# Designing a minibinder for a DUF4249 family protein

Charged side chains are comfortable in water, and a binder that covers them must offer something in return. This site on a DUF4249 family protein from a Saprospiraceae bacterium posed that problem with both signs of charge: a run of glutamates in one region, lysines and arginines in another, and hydrophobic patches among them.

Target sequence: MHLSPFIFNKQCYRFIYAMLAFALISCSKKDECPPDEILGNLSLDVNSVAYLPYNNIRFLEFVDAGAQNTATLYDPQSLIRDTSRTIVENICIEEEMRADRYYLAEHLTINYYDLDTSRKLRIIGNIGIVEDGLAKTSEPLDPVLYDELKLTVHRTNPSVSGAVASISFVASNRGNTARFSDTLLSKQNRYLLIPSVQINDSVYSDVYEYRNRDSIYFYFKPSVGIVAFRTIDNKWWNLHKKY

Starting 94-residue minibinder: MLEEFVKLLEKGASFILKDVESGAEYEFDGEDVEVEVLIKRKKYFIVEFEVDDNIYFFKVYETSKGEFYAILQRSFFNSLNLEEGAMYKITIVD

Predicted complex (target, then binder):
Amino acid sequence: MHLSPFIFNKQCYRFIYAMLAFALISCSKKDECPPDEILGNLSLDVNSVAYLPYNNIRFLEFVDAGAQNTATLYDPQSLIRDTSRTIVENICIEEEMRADRYYLAEHLTINYYDLDTSRKLRIIGNIGIVEDGLAKTSEPLDPVLYDELKLTVHRTNPSVSGAVASISFVASNRGNTARFSDTLLSKQNRYLLIPSVQINDSVYSDVYEYRNRDSIYFYFKPSVGIVAFRTIDNKWWNLHKKY
Amino acid sequence: MLEEFVKLLEKGASFILKDVESGAEYEFDGEDVEVEVLIKRKKYFIVEFEVDDNIYFFKVYETSKGEFYAILQRSFFNSLNLEEGAMYKITIVD
């Protein structure tokens, strides 16, 4: 009637169901990677945080030549502190599954949107801790790490070709410069610290210039942030006010 | 098989990246992408893809079923908004 091959009491069913439940968890093994492995926690170097100086700043106002027009960008959350994964090893891939060994790392983010919905300028920034995976001495328990600032500027509606300019900047080498790969060192050449530049009516000193081939798209300065950027119509905008 | 797969990419084969979590597909014309193998290891190759001014480093793997996947390890310039750490199924087209 109810019992299949077992003429046993209800305790047999309990054991069988418990074993089946555990077996179902284990039986996922046929296509399953093992669980991820958390190796530890990482904190940003204190000097890196200064590269995203947007704490409690919800508005960025930029002005064009002669302050004829204003572009105001808004981030209701200002600077967000959260946690990200610094993956240092991929230990399994099976179909669409994977397993990683990683560190839980401090991560900072900004995301400013243009109040002008037709123009759609945007400034996105984050600082995280990343591995130079091309470094020969990097290994999961002693990875070659650095603190990375990423800055992205949408110079107009991002659906327009060439609208997005993004850089990766080494905010802190974390004492690992001697271990950096040649590739990482060569890629740092796409931004240049310059002693002086005039944009519209403003002169800036000791600013980083982001260039892409022969084009220059924005400038940033540690402790200040993005000080000027160029929209796709080749107009330059200067940081006027942060609040 | 992984080496042969990546050699086709280096020679300019067109390909699709399909984000395994979102299902989003990104198609690349091989004429627009420069591909270079940077490191060969037993389980994976580290491969540089350059598209315009975007530079991506992928860990490219072959699974036991002969499928190929790419994990975006690092992007230095990323106007295409590919997500670091994301896994893509990579398929050569035509």

All structures and binding effects here were computed, and none was tested experimentally. A script chose the replacements, and each candidate was compared with the parent sequence, the best design up to that point. Residues belong to the binder unless identified as the target's.

## 1. Position 76

Our model suggested that histidine in place of Phe76 hindered recognition of the target. Phenylalanine had rested against the target's Ser168, Leu184 and Lys187, whereas histidine kept only Lys187. Nearby, Glu48 and Ile55 lost contact with that lysine, and Phe57 with target Leu134. The smaller, more polar ring probably filled this patch poorly, and Phe76 stayed.

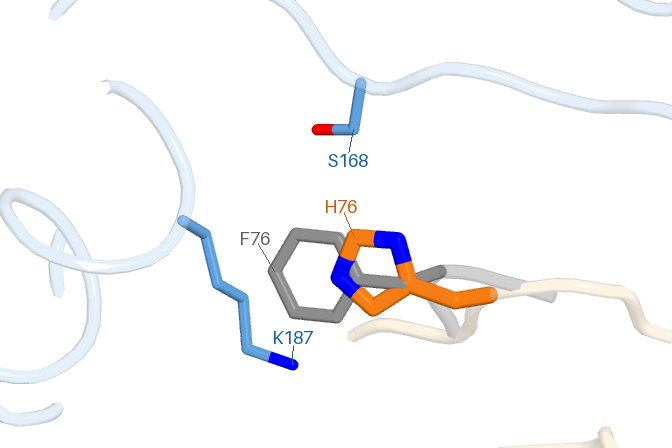
Histidine (orange) in place of Phe76 (gray, overlaid on the new pose), with target Ser168 and Lys187 in blue. Throughout, dashed lines are the polar contacts of just the one model drawn; some don't hold up in repeat predictions, and the text doesn't count them.

## 2. Positions 45, 71, 77 and 85

With leucine in place of Phe45, valine in place of Ile71, glutamate in place of Phe77 and asparagine in place of Gly85, the complex was predicted to be more stable.

Glu77 traded the ring's contacts with target Ile167, Arg190 and Tyr210 for a salt bridge to Arg190. Asn85 kept a backbone hydrogen bond to target Arg98 and reached target Ile87. Val71 sat more loosely than isoleucine, and position 45 remained outside the interface. Elsewhere, Thr63 and Ser64 gained contacts with target Glu94, while Glu48 and Asp53 lost target Lys187 and Asn212, respectively. No single replacement could be credited, and all four entered the parent sequence.

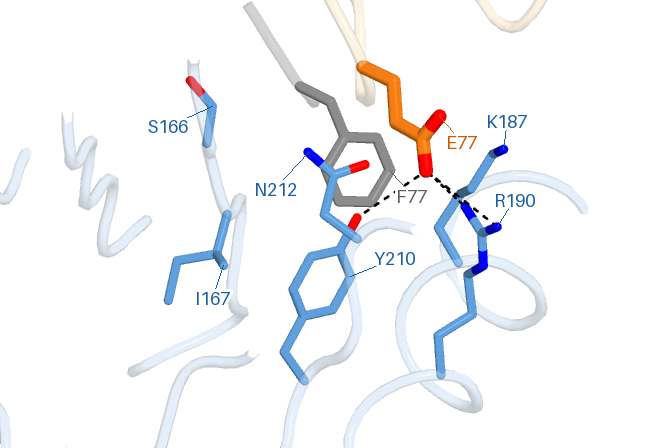
Glutamate in place of Phe77, near target Ile167, Lys187, Arg190 and Tyr210.

## 3. Positions 57, 74, 84 and 87

Arginine in place of both Phe57 and Met87, methionine in place of Arg74 and lysine in place of Glu84 yielded a binder expected to grip far less firmly. No reliable pose emerged, and the candidate was dropped. Phe57 had touched target Leu134 and Met87 target Ile93, hydrophobic neighbors that may suit arginine poorly. Losing the salt bridges from Arg74 to target Glu148 and from Glu84 to target Lys150 could also have mattered.

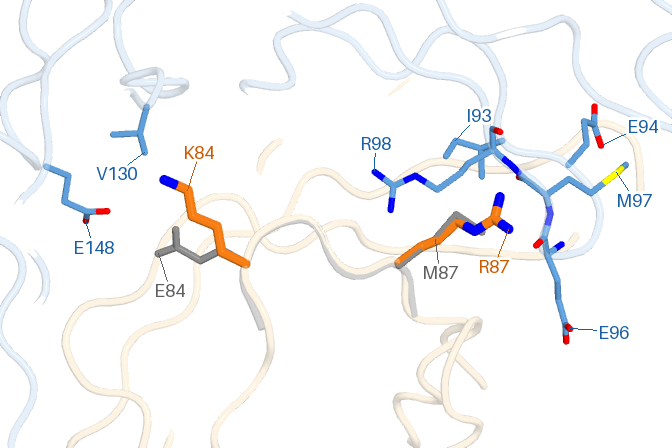
Arginine in place of Met87 and lysine in place of Glu84, overlaid on the parent pose near target Ile93, Arg98 and Glu148.

## 4. Positions 73, 77, 85 and 87

Our model suggested that threonine in place of Gln73, aspartate in place of Glu77, methionine in place of Asn85 and histidine in place of Met87 greatly hindered recognition. The binder's placement became uncertain. The shorter aspartate might have fallen short of target Arg190, or histidine might have fitted less well than flexible Met87 against target Ile93 and Met97. None was kept.

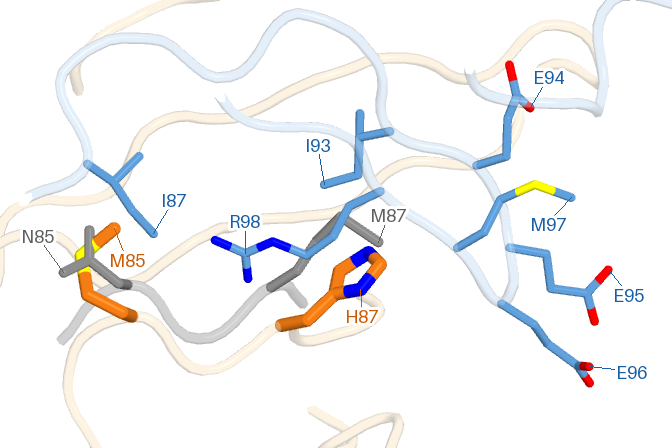
Histidine in place of Met87 and methionine in place of Asn85, near target Ile87, Ile93 and Arg98.

## 5. Position 75

With alanine in place of Ser75, the modeled complex was about equally stable. Neither residue made steady contact with the target, so the hydroxyl appeared dispensable in this design. The parent sequence stood.

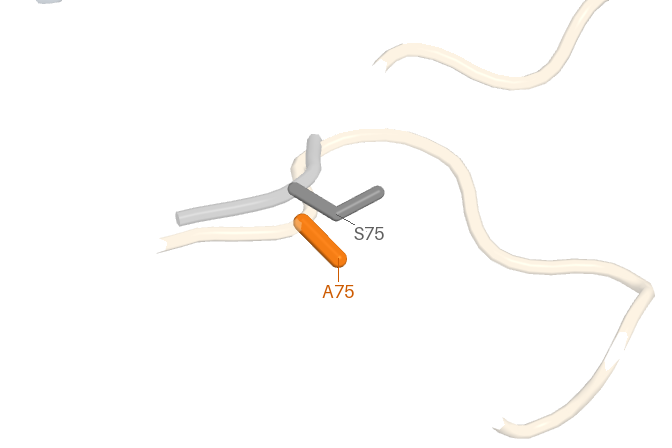
Alanine in place of Ser75, with no target residue close enough to draw.

## 6. Position 61

Phenylalanine in place of Tyr61 yielded a binder predicted to grip far less firmly. Tyrosine had lain against target Asn90 and Ile93 and hydrogen-bonded to Asn90. The replacement removed only the hydroxyl, which implicated that bond as an anchor, although the new pose was too uncertain to confirm this. Tyr61 stayed.

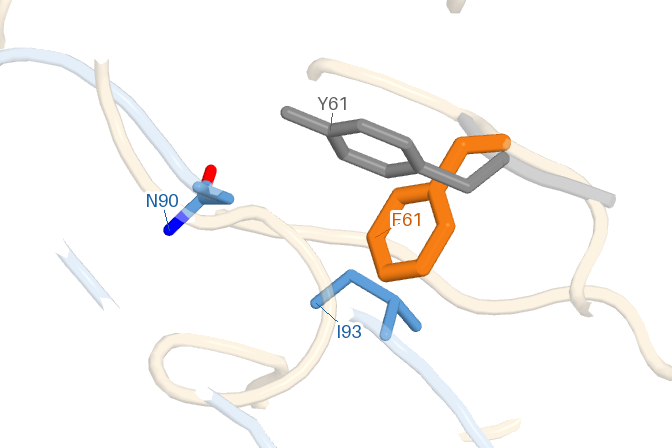
Phenylalanine in place of Tyr61, overlaid on the parent pose beside target Asn90 and Ile93.

## 7. Positions 71, 74, 77 and 85

Our model suggested that isoleucine in place of Val71, asparagine in place of Glu77 and glycine in place of both Arg74 and Asn85 severely hindered recognition. It found no dependable arrangement, and the parent sequence remained. Ile71 and Gly85 had been accommodated in the starting design, so suspicion fell on removing the charges that paired with target Glu148 and Arg190. Glycine at 74 may also have loosened its strand.

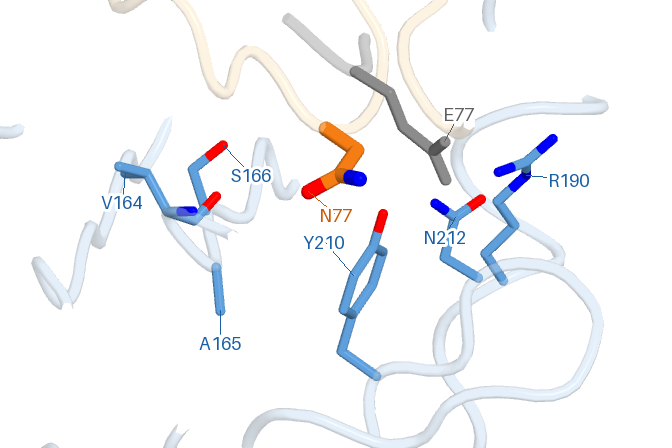
Asparagine in place of Glu77, near target Arg190, Tyr210 and Asn212.

## 8. Positions 63 and 81

With histidine in place of Thr63 and valine in place of Asn81, the computed complex was far less stable. Thr63 had nestled against target Glu94, where a ring might be too bulky. Asn81 had no steady target partner, but valine could have disturbed its loop. Without a trustworthy pose the cause stayed open, and both were discarded.

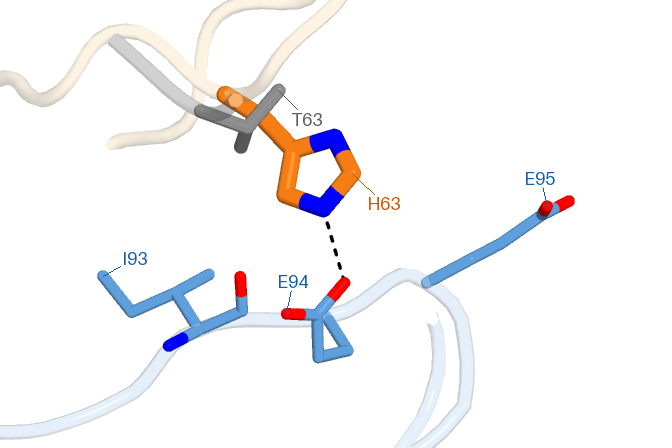
Histidine in place of Thr63, beside target Ile93, Glu94 and Glu95.

## 9. Positions 67 and 85

Aspartate in place of Glu67 and lysine in place of Asn85 yielded a binder expected to grip about as firmly as the parent sequence. Lys85 added a hydrogen bond to the backbone of target Ile87, and Thr63 gained one to target Glu95. However, Asp67 brought negative charge close to that glutamate, and Lys65 lost its salt bridge to it. Gains and losses may have canceled, and neither replacement was adopted.

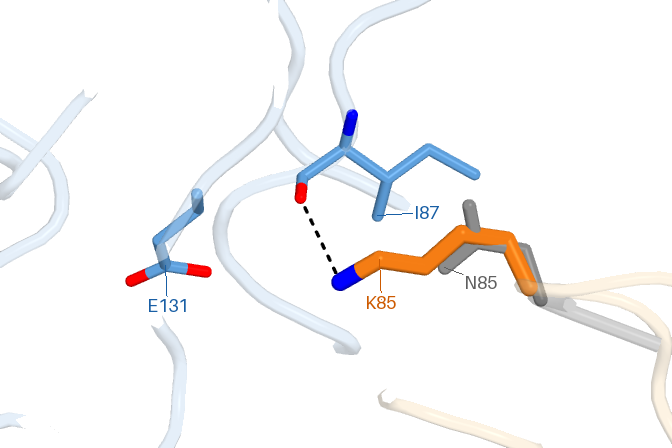
Lysine in place of Asn85, near target Ile87 and Glu131.

## 10. Position 18

Our model suggested that arginine in place of Lys18 left recognition essentially unchanged. Lysine had made no steady target contact, and arginine only grazed target Glu96, apparently too lightly to matter. The parent sequence was retained.

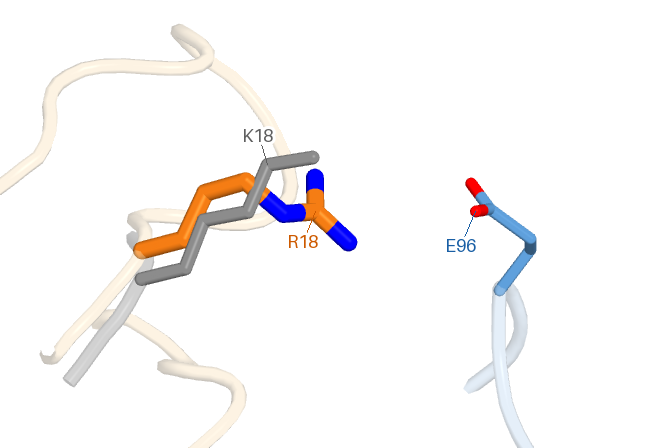
Arginine in place of Lys18, near target Glu96.

## 11. Position 73

With asparagine in place of Gln73, the complex was predicted to be about as stable. Glutamine had brushed target Glu131 and Gly133, and the shorter amide brushed only Gly133. Such marginal contacts probably contributed little, and Gln73 stayed.

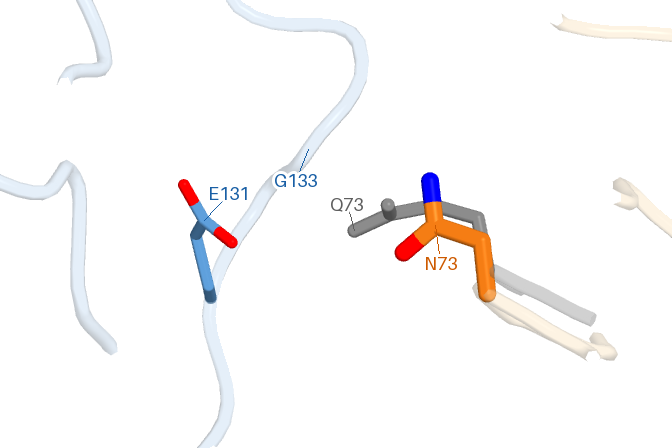
Asparagine in place of Gln73, near target Glu131 and Gly133.

## 12. Positions 57, 64, 71 and 74

Leucine in place of Phe57, tyrosine in place of Ser64, glutamine in place of Val71 and asparagine in place of Arg74 yielded a binder with a much weaker predicted grip. It could not be placed reliably and was set aside. Possible costs included Phe57's fit against target Leu134 and Thr183, Ser64's hydrogen bonding to target Glu94, and Arg74's links to target Tyr146 and Glu148.

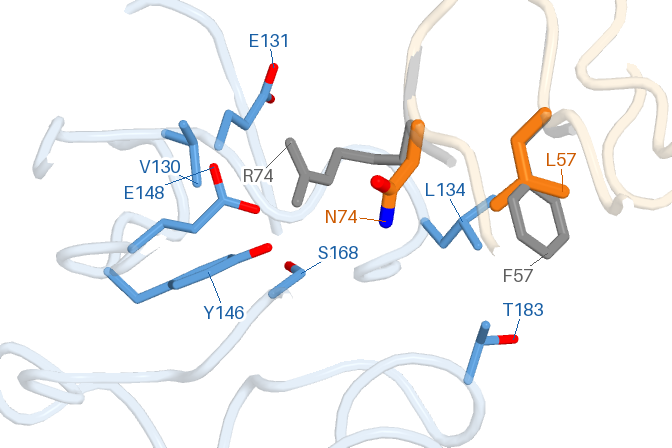
Asparagine in place of Arg74 and leucine in place of Phe57, overlaid on the parent pose near target Leu134, Glu148 and Thr183.

## 13. Positions 18 and 74

Our model suggested that arginine in place of Lys18 and lysine in place of Arg74 enhanced recognition. Arg18 now formed a salt bridge with target Glu96. Lys74 kept the bridge to target Glu148, gave up target Val130 and Tyr146, and avoided arginine's close approach to the like-charged target Lys150. Since Arg18 alone had changed little, the gain seemed to need Lys74, perhaps through reduced repulsion or cooperation with Arg18. Both joined the parent sequence.

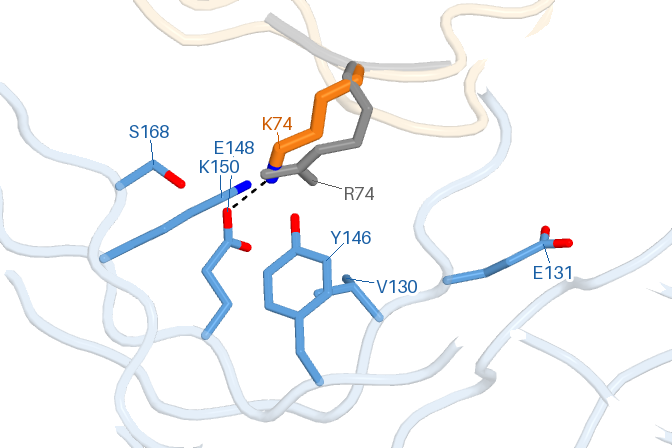
Lysine in place of Arg74, near target Tyr146, Glu148 and Lys150.

## 14. Position 67

With serine in place of Glu67, the modeled complex was more stable. Glutamate had only skimmed target Glu95, whereas serine hydrogen-bonded to it. Thr63 also gained a hydrogen bond to target Glu95, and Tyr69 to target Glu96, although Lys65 lost its bridge to Glu95. A small neutral donor probably suited this acidic loop better than a carboxylate, and Ser67 was carried forward.

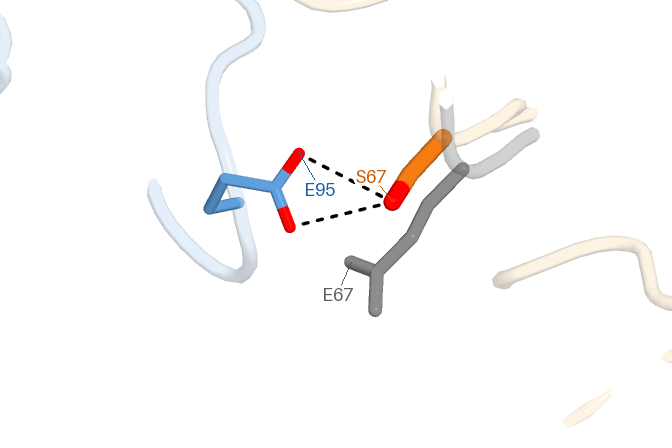
Serine in place of Glu67, beside target Glu95.

## 15. Positions 18, 63, 64 and 65

Glutamate in place of Arg18, asparagine in place of Thr63, glycine in place of Ser64 and methionine in place of Lys65 yielded a binder predicted to grip far less firmly. Its pose was unresolved, but every replaced residue had faced an acid. Arg18 and Lys65 had paired with target Glu96 and Asp31, while Thr63 and Ser64 had hydrogen-bonded to target Glu95 and Glu94. Disrupting that network plausibly explained the result, and the candidate was rejected.

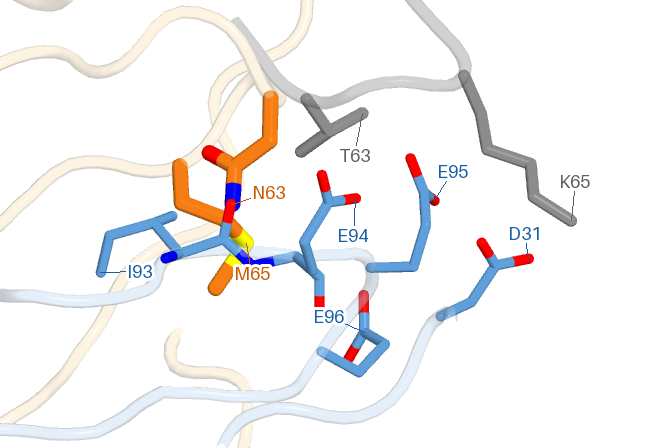
Asparagine in place of Thr63 and methionine in place of Lys65, overlaid on the parent pose near target Asp31, Glu94 and Glu95.

## What the predictions favored

Candidate 14 was the best overall, with far better predicted binding than the start. It carried Arg18, Leu45, Ser67, Val71, Lys74, Glu77 and Asn85.

Final sequence: MLEEFVKLLEKGASFILRDVESGAEYEFDGEDVEVEVLIKRKKYLIVEFEVDDNIYFFKVYETSKGSFYAVLQKSFENSLNLEENAMYKITIVD

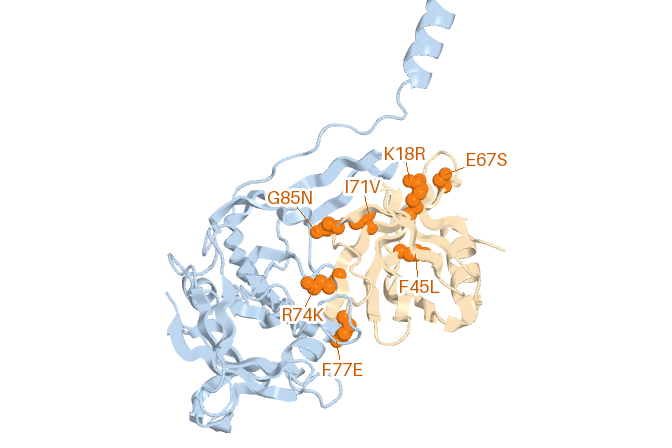
The final complex, with the target pale blue, the binder pale orange and side chains that differ from the start as orange spheres.

The predictions favored aromatic anchors surrounded by well-matched polar groups. Single replacements gave the clearest evidence: tyrosine at 61 for target Asn90 and Ile93, phenylalanine at 76 against target Leu184 and Lys187, and serine at 67 beside target Glu95.

Combined replacements and modeled contacts supported the rest more tentatively. The target's acids were best met by positive charges at 18, 65 and 74, with lysine preferred at 74, and by hydroxyls at 63, 64 and 69. Phe57 and Met87 covered hydrophobic surface at target Leu134 and Ile93, while Glu77 served the basic region, ending up paired with target Lys187 and hydrogen-bonded to target Tyr210.

The predictions argued against removing Tyr61's hydroxyl, putting histidine at 76 or leaving an acid at 67, and, less certainly, against charging the hydrophobic contacts or neutralizing position 74.